Scientist: How does a nanobody grip a surface where hydrophobic side chains lie among charges of both signs? That is the problem at this largely helical site on a DUF364 domain-containing protein from Desulfuromonadia.

The target sequence is: MNLVDALLESIEARDETVKNVLVGLHWIGVESRFSAGMAHVSKGGEGLALKDAGAILGRNTREIAARLRSWAALDACLGLAALCSLIEPEGDPVNVNEYILSNAPGRVVTCIGRFPFYPKVQRVAKWSYLLEMNPRPRELPLSAAEEVIPKSDLVVINSTTLINKSLQRLLELSRGKTCVVLGPCTPMSDVLFDFGATVIAGVRVVDPHRLFLSLAQGVMLFRDIQGIQSIARFRDRQNRWKE

The starting nanobody is: QVQLVESGGGLVQAGGSLRLSCAASGNASSFQIIGWYRQTPGSQRELVATIVLSSFHPAGNTNYVDSVKGRFTISGDNAKNTVYLQMSSLKPEDTAVYYCNLLDFDGDTPGDDDYWGQGTQVTVSS

Backbone model:
């Protein structure tokens, strides 16, 4: 069973309808009665519009979450937010940036995606790599993961790789390494641990009203998003010393 | 606002030892990476040693550049908000201005969590 199918199976018992949905300038929000989830808007290609815009409220949230399988980017983003709205957001209010940076010295660190903390990784790691779908100068293309991740001690993966379907392979390459899946759209699910993550870091939506208001008004930067609490979960809560 | 004060520099003969201190004052978070850097005229500052002070490494996680490994030791005293660099087996090549740097991981704002001391001169004579 592939990663996306495993995630969708994990929420199969959740019988919820979409209570609220927002497709904002930079972020998507989905609220069920159980919880709320969010995902970064992916733009480009033929997936720039939802064909059923205006008809999503009241739909079965599991059916919306199944859109994570779609290669139409906007539908996949909506599906990811819906999936996250069906997962109990368990985790501790741990600063995962602290965890990453405190374990970077003397190690080779690979980041999949751009993170605000990456320049600090560059200063303190033995060596660091930054991989992107559309690399800038001094960045590597995502395809370099096949060469670079085997050389790495610590791998940090943006959860938006679920949208482009690259997360599963990146997790496979990261087996046996410290592997952090990070971002506001991270499904806070043990399924990610089964596929090779050692740390998952995402958000708990604590005020859906404030969240949707900030998303509707075009908030761009994660640090400015309202109504969320950053959380992390370790595969082995007592294993912070393993590396 | 954090301020860093280095001390302990001076003139020493090759093979000798010095202990540098970096005292921090002001409001810093409980998560810090403190580094010693050194600079010779006409060159960029180079990293010498780091210590990570965090809840994930209560005793501190240390790292060194190859040129000082086995000769220099970085350590921290959390009670005094002070970080030390014990330098042994000093060589003329170690002659430089030594700077203490603190990276404070409180905010997302670049530059306002990166603090430097004034520097202390270390001169190693042959």
């Amino acid at each position: 069973m592939n990663l996306v199918d495993a995630l969708l199976e994990s929420i199969e018992a959740r019988d919820e309808t979409v209570k609220n949905v927002l497709v904002g300038l930079h972020w998507i929000g989905v609220e069920s009665r159980f919880s709320a989830g969010m995902a970064h808007v992916s733009k480009g290609g033929e997936g720039l519009a939802l064909k059923d815009a205006g008809a999503i409220l009241g739909r079965n949230t599991r059916e919306i979450a199944a859109r994570l399988r779609s290669w139409a980017a906007l539908d996949a983003c909506l599906g990811l937010a819906a999936l996250c709205s069906l997962i109990e957001p368990e985790g501790d209010p741990v600063n995962v940036n602290e965890y990453i940076l405190s374990n970077a010295p003397g190690r080779v660190v690979t980041c999949i995606g751009r993170f605000p903390f990456y320049p600090k990784v560059q200063r303190v790691a033995k060596w660091s790599y930054l991989l992107e779908m559309n690399p800038r100068p001094r960045e590597l293309p995502l395809s370099a993961a096949e060469e670079v991740i085997p050389k790495s001690d610590l791998v940090v993966i943006n959860s938006t790789t679920l949208i482009n379907k690259s997360l599963q392979r990146l997790l496979e390459l990261s087996r046996g390494k410290t592997c952090v899946v990070l971002g506001p759209c991270t499904p806070m699910s043990d399924v990610l641990f089964d596929f090779g993550a050692t740390v998952i870091a995402g958000v708990r939506v604590v005020d859906p009203h404030r969240l949707f208001l900030s998303l509707a008004q075009g908030v761009m930067l994660f640090r400015d998003i309202q109504g969320i609490q950053s959380i992390a979960r370790f595969r082995d809560r007592q294993n912070r010393w393993k590396e | 606002q954090v301020q860093l004060v280095e001390s302990g520099g001076g003139l020493v003969q090759a093979g000798g030892s010095l202990r540098l201190s970096c005292a921090a004052s002001g409001n810093a978070s409980s998560f810090q990476i403190i580094g010693w850097y050194r600079q010779t005229p006409g060159s960029q500052r180079e990293l010498v040693a780091t210590i990570v002070l965090s809840s994930f490494h209560p005793a501190g996680n240390t790292n060194y550049v190859d040129s000082v490994k086995g000769r220099f030791t970085i350590s921290g005293d959390n009670a005094k908000n002070t970080v030390y660099l014990q330098m042994s087996s000093l060589k003329p090549e170690d002659t430089a201005v030594y700077y203490c740097n603190l990276l404070d991981f409180d905010g997302d704002t670049p530059g306002d969590d990166d603090y430097w001391g004034q520097g202390t001169q270390v001169t190693v004579s042959s």

Colleague: It has to cover the nonpolar patches while giving nearby charges a partner or access to water. All structures and binding changes here are computed predictions, not measurements.

At the start, the binder's CDR1 and CDR2 loops gather around the target helix bearing Glu98, Tyr99, Leu101 and Ser102. CDR3 touches it too, and forms salt bridges to the target's Lys120 and Arg123. Each design is made from, and compared with, the best so far, the incumbent.

Scientist: What do I33D, F56I and D108N do together?

Colleague: Computed binding goes down sharply. In the incumbent, CDR1 Ile33 rests against the target's Leu101 and Val124, CDR2 Phe56 against its Val94, Glu98 and Tyr99, and CDR3 Asp108 against its Arg223. A carboxylate beside leucine and valine could be costly, but the design has no reliable pose and the substitutions cannot be separated.

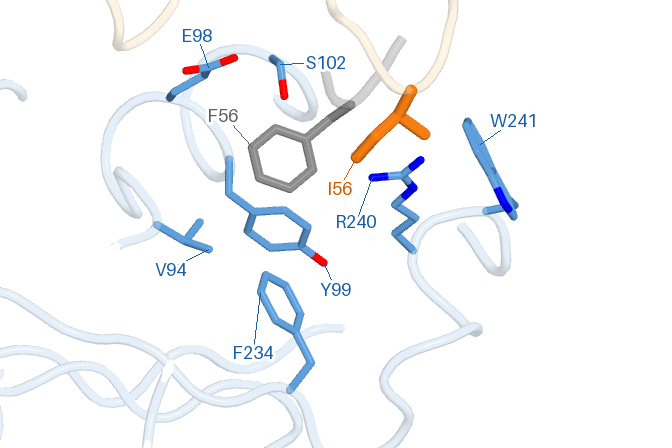
F56I overlaid on the incumbent's pose near target Val94, Glu98 and Tyr99, with the old side chain gray, the new one orange and target residues blue. The close-ups each come from a single predicted structure, whose polar contacts are dashed; a bond that most other predictions lack is treated as absent in the text.

Scientist: What about F31V, S54L and D114E?

Colleague: That design is predicted to bind much worse. Beforehand, CDR1 Phe31 touches target Glu98 and Ser102, CDR2 Ser54 touches Glu98, and CDR3 Asp114 pairs with target Arg123. The new side chains cannot be placed with confidence, so which loss matters is unclear.

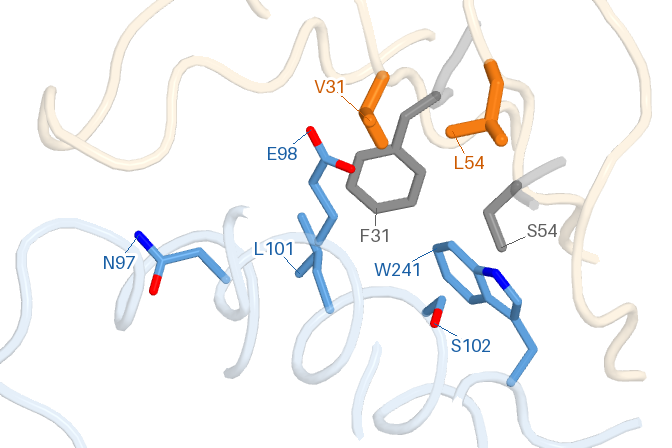
F31V and S54L near target Glu98, Leu101 and Ser102.

Scientist: And F56V alone?

Colleague: The modelled interaction gets weaker. Valine keeps none of the ring's contacts with target Val94, Glu98 and Tyr99, probably because it is too short. The binder's neighbouring His57 also lets go of target Ser102, although it picks up Trp241. Hydrophobicity alone seems insufficient here.

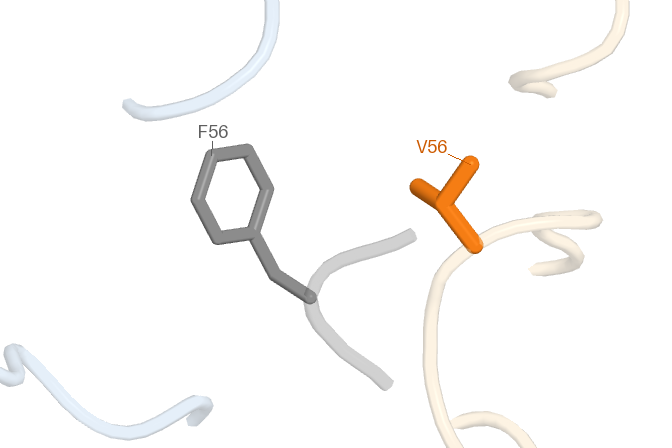
F56V, with the incumbent overlaid on the new pose and no target residue near enough to draw.

Scientist: What happens with S54E?

Colleague: It is expected to reduce affinity. The binder's serine lies against target Glu98, so a longer, negative side chain may bring both crowding and repulsion. No dependable pose confirms either.

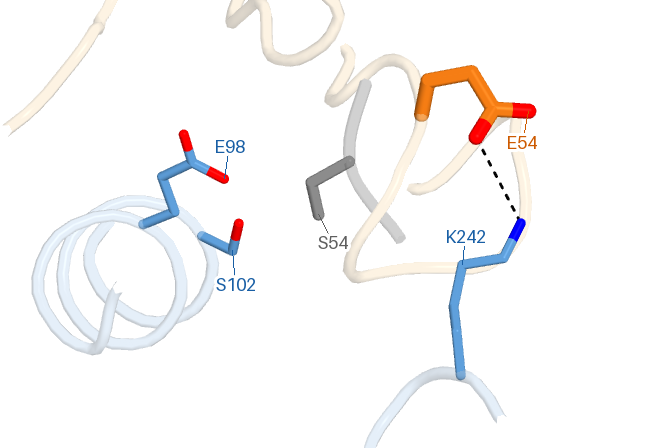
S54E near target Glu98, Ser102 and Lys242.

Scientist: Suppose CDR2 takes V52Y, F56Q and H57S.

Colleague: The combination is predicted to be strongly deleterious. Besides removing the Phe56 ring, it replaces Val52, which fits against target Ser102 and Pro105, and His57, which hydrogen-bonds to target Asn103 and the Ser102 backbone. Much of the loop's grip is plausibly disturbed at once, though the new arrangement is uncertain.

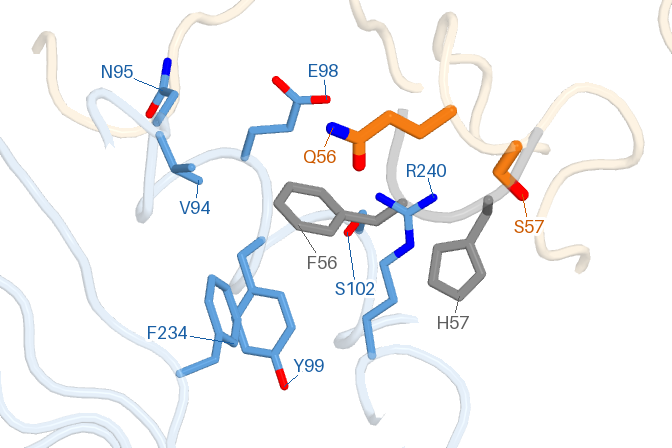
F56Q and H57S overlaid on the incumbent's pose near target Glu98, Tyr99 and Ser102.

Scientist: How do F56T, H57S and D114Y fare?

Colleague: Computed binding goes down. The pose shifts, and neither new CDR2 residue keeps a steady hold on the target. Binder Tyr114 trades the salt bridge to target Arg123 for packing and a hydrogen bond to its backbone, while binder Asn101 loses its bond to that arginine. The new contacts apparently fail to repay the losses.

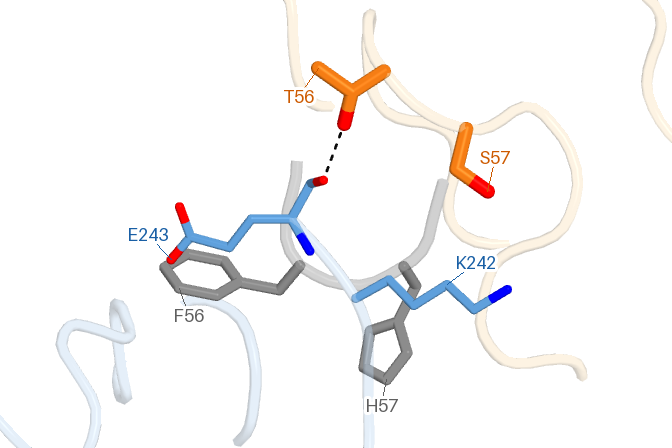
F56T and H57S near target Lys242 and Glu243, with the incumbent overlaid on the new pose.

Scientist: And F31M, F56D and D113E?

Colleague: This design is predicted to bind worse. It removes both binder rings that flank target Glu98 and lengthens CDR3 Asp113, the salt-bridge partner of target Lys120. Lost aromatic packing is a reasonable guess, but there is no trustworthy pose to check.

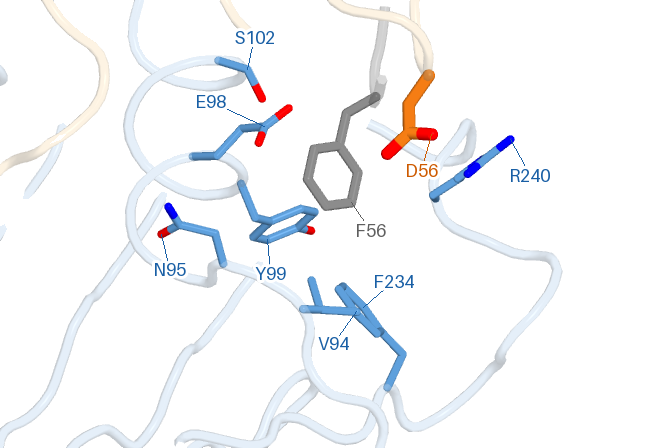
F56D overlaid on the incumbent's pose near target Val94, Glu98 and Tyr99.

Scientist: What does S54H do?

Colleague: It weakens the modelled interaction. Where serine simply touches target Glu98, histidine hydrogen-bonds to it and reaches Trp241. However, binder Phe56 loses target Val94 and Glu98, and binder Val52 loses target Pro105. The larger residue seems to gain its contacts at its neighbours' expense.

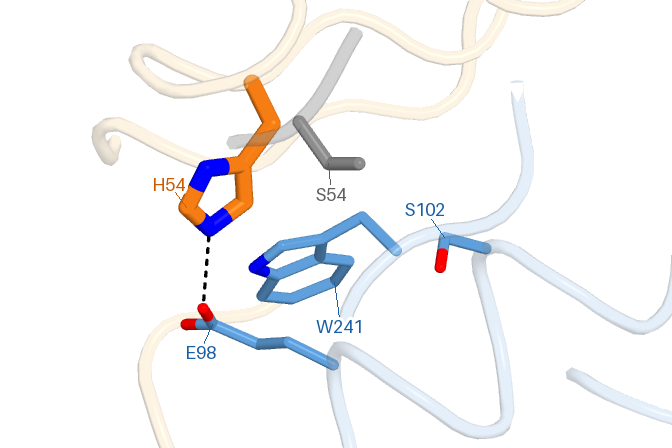
S54H near target Glu98, Ser102 and Trp241.

Scientist: And S54M?

Colleague: Computed binding falls steeply. The model cannot settle on a pose, so contacts offer no direct explanation. Still, glutamate, histidine and methionine differ in chemistry and are all larger than serine, which suggests limited room beside target Glu98.

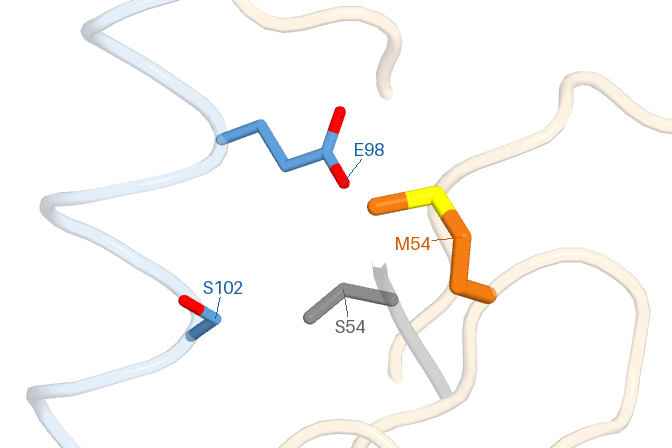
S54M overlaid on the incumbent's pose near target Glu98 and Ser102.

Scientist: What about F31I, S54N and F56R?

Colleague: Together they are expected to reduce affinity. All three original residues touch target Glu98. Arginine could in principle pair with it, but no reliable pose shows that, and the design also gives up two rings and enlarges the serine.

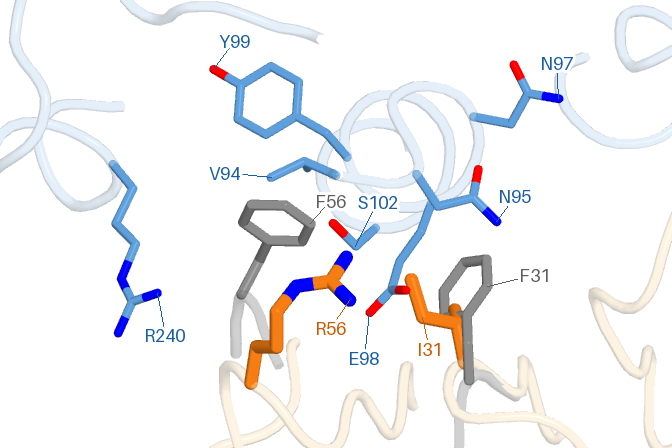
F56R and F31I overlaid on the incumbent's pose near target Glu98, Tyr99 and Ser102.

Scientist: How does F56D behave by itself?

Colleague: It is predicted to be deleterious. Its placement is uncertain, but aspartate offers little surface for target Val94 and Tyr99 and may repel Glu98. Since uncharged valine also loses ground, the missing ring is the likelier common cause. The starting design remains the incumbent.

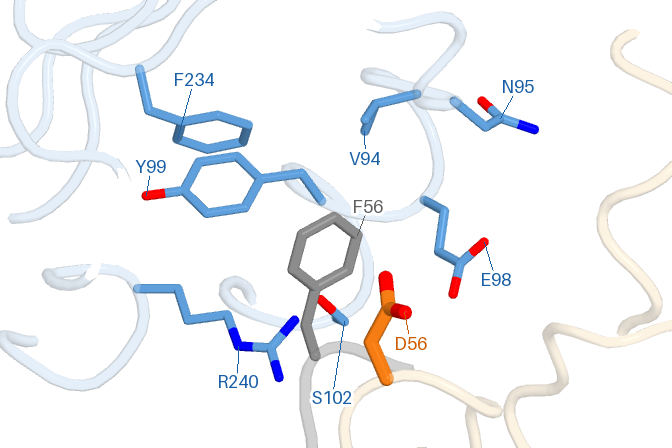
F56D overlaid on the incumbent's pose beside target Val94, Glu98, Tyr99 and Ser102.

Scientist: What does D113K do?

Colleague: It is predicted to bind much better, and this design becomes the incumbent. The salt bridge to target Lys120 disappears, and the new lysine finds no lasting partner. Elsewhere, binder Val52, Ser54 and Asn61 gain contacts with target Val124, Ser102 and Pro105 respectively, the serine through a hydrogen bond. Binder Ile33 leaves Val124, and His57 loses its bond to the Ser102 backbone.

Releasing the charge pair may let the nanobody seat differently, though the contacts do not fully explain so large a gain.

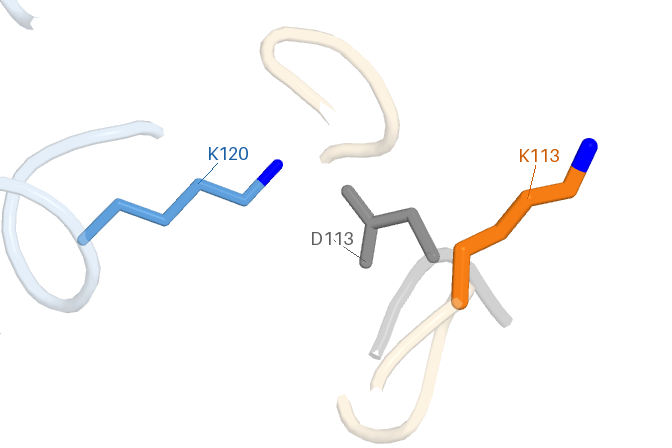
D113K near target Lys120.

Scientist: With Lys113 carried forward, what do S55D, F56L and F105W do?

Colleague: The modelled interaction gets much weaker. In the incumbent, CDR2 Ser55 hydrogen-bonds to target Glu98 through both backbone and side chain, and CDR3 Phe105 lies against target Glu98 and Leu101. An acid facing Glu98, loss of the Phe56 ring and tryptophan's bulk could each contribute, but the pose is unresolved.

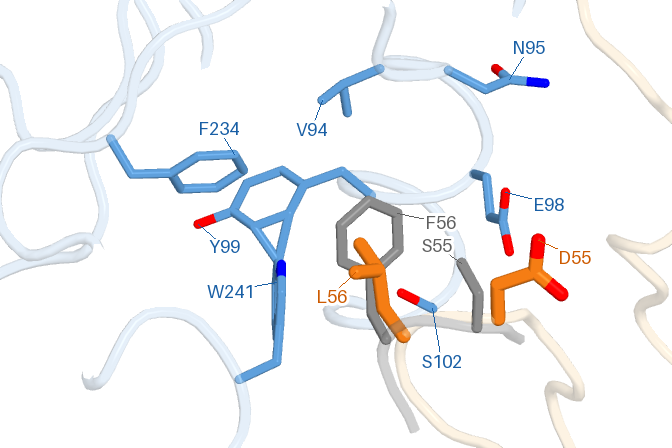
F56L and S55D overlaid on the incumbent's pose near target Val94, Glu98 and Tyr99.

Scientist: And S55R, D104G and F105I?

Colleague: These are expected to enhance affinity, and all three join Lys113 in the new incumbent. Binder Arg55 replaces serine's hydrogen bonds with a salt bridge to target Glu98 and leans on Trp241. In CDR3, Gly104 lacks the backbone hydrogen bond that aspartate makes to target Lys120, while Ile105 touches that lysine instead of Glu98 and Leu101. Binder Thr50 and Phe56 gain target Val124 and Ser102 respectively, although framework Tyr37 loses its hydrogen bond to target Arg123.

Arginine's charge and reach seem well suited here, but no design isolates its contribution.

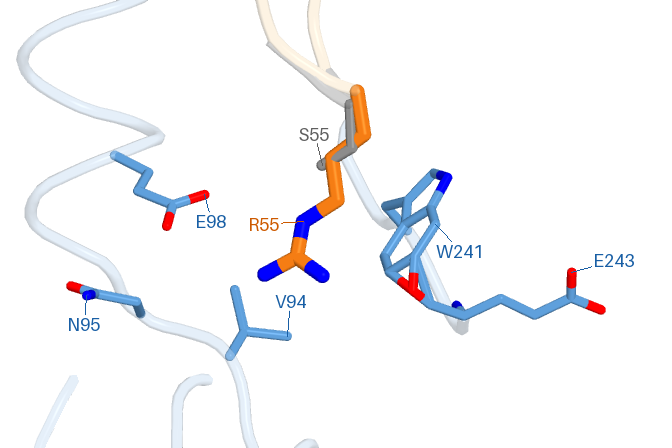
S55R near target Glu98, Trp241 and Glu243.

Scientist: What about A28L, P110D and K113Y?

Colleague: Computed binding goes down. None of these CDR1 and CDR3 positions consistently touches the target before or after, so the effect is probably indirect. Binder Tyr37 regains its bond and Asp112 gains packing against target Lys120, but binder Thr50 leaves Val124 and framework Asn63 loses a hydrogen bond to the target's Gly106 backbone.

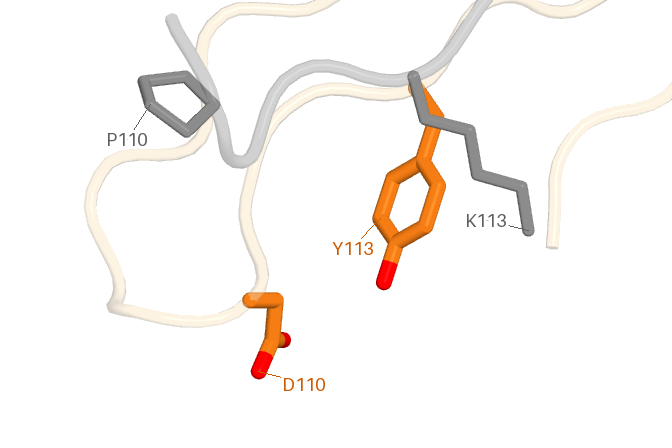
P110D and K113Y, with the incumbent overlaid on the new pose and no target residue near enough to draw.

Scientist: And N101W?

Colleague: It is predicted to be strongly deleterious. The binder's Asn101, in CDR3, hydrogen-bonds to target Arg123, whereas tryptophan only grazes Val124. Binder Asn63 again loses its bond to target Gly106. The bulky ring appears to sacrifice a specific polar contact for little packing.

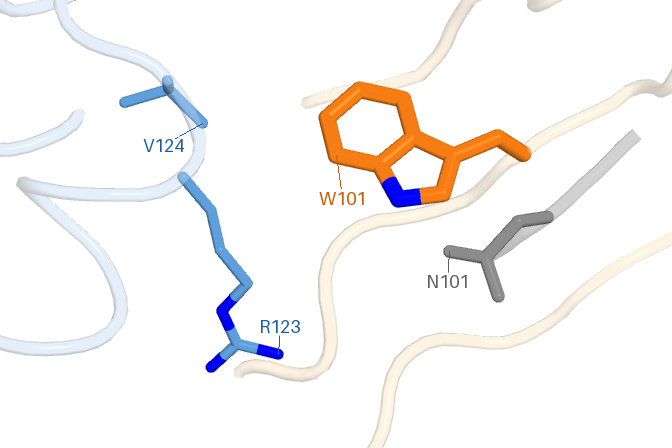
N101W near target Arg123 and Val124.

Scientist: Which design comes out best overall?

Colleague: The one carrying S55R, D104G, F105I and D113K. It is predicted to bind much better than the start, with a confidently modelled interface.

Its sequence is: QVQLVESGGGLVQAGGSLRLSCAASGNASSFQIIGWYRQTPGSQRELVATIVLSRFHPAGNTNYVDSVKGRFTISGDNAKNTVYLQMSSLKPEDTAVYYCNLLGIDGDTPGDKDYWGQGTQVTVSS

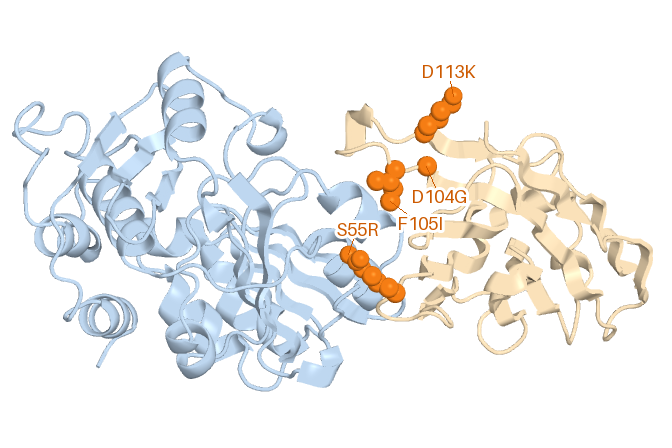
The whole final complex, with the target pale blue, the binder pale orange and side chains that differ from the start as orange spheres.

Scientist: So what does this target want from a binder?

Colleague: The predictions favor a CDR2 fitted closely to the target helix around Glu98 and Ser102: small Ser54, aromatic Phe56, hydrogen-bonding His57 and long, positive Arg55. The binder's Phe31, Ile33 and Val52 add nonpolar cover over target Leu101, Pro105 and Val124. At target Arg123, they favor compact, polar Asn101 and acidic Asp114 on the binder, while its Asp112 and Ile105 meet target Lys120.

Single substitutions support the binder's Ser54, Phe56 and Asn101, and lysine over aspartate at 113. The other preferences rest on combined changes or contacts alone. The predictions argue against enlarging 54, removing the ring at 56, putting a bulky ring at 101 or facing target Glu98 with acids. They also discourage keeping a residue merely because it forms a salt bridge, since giving up the one at 113 greatly improves computed binding.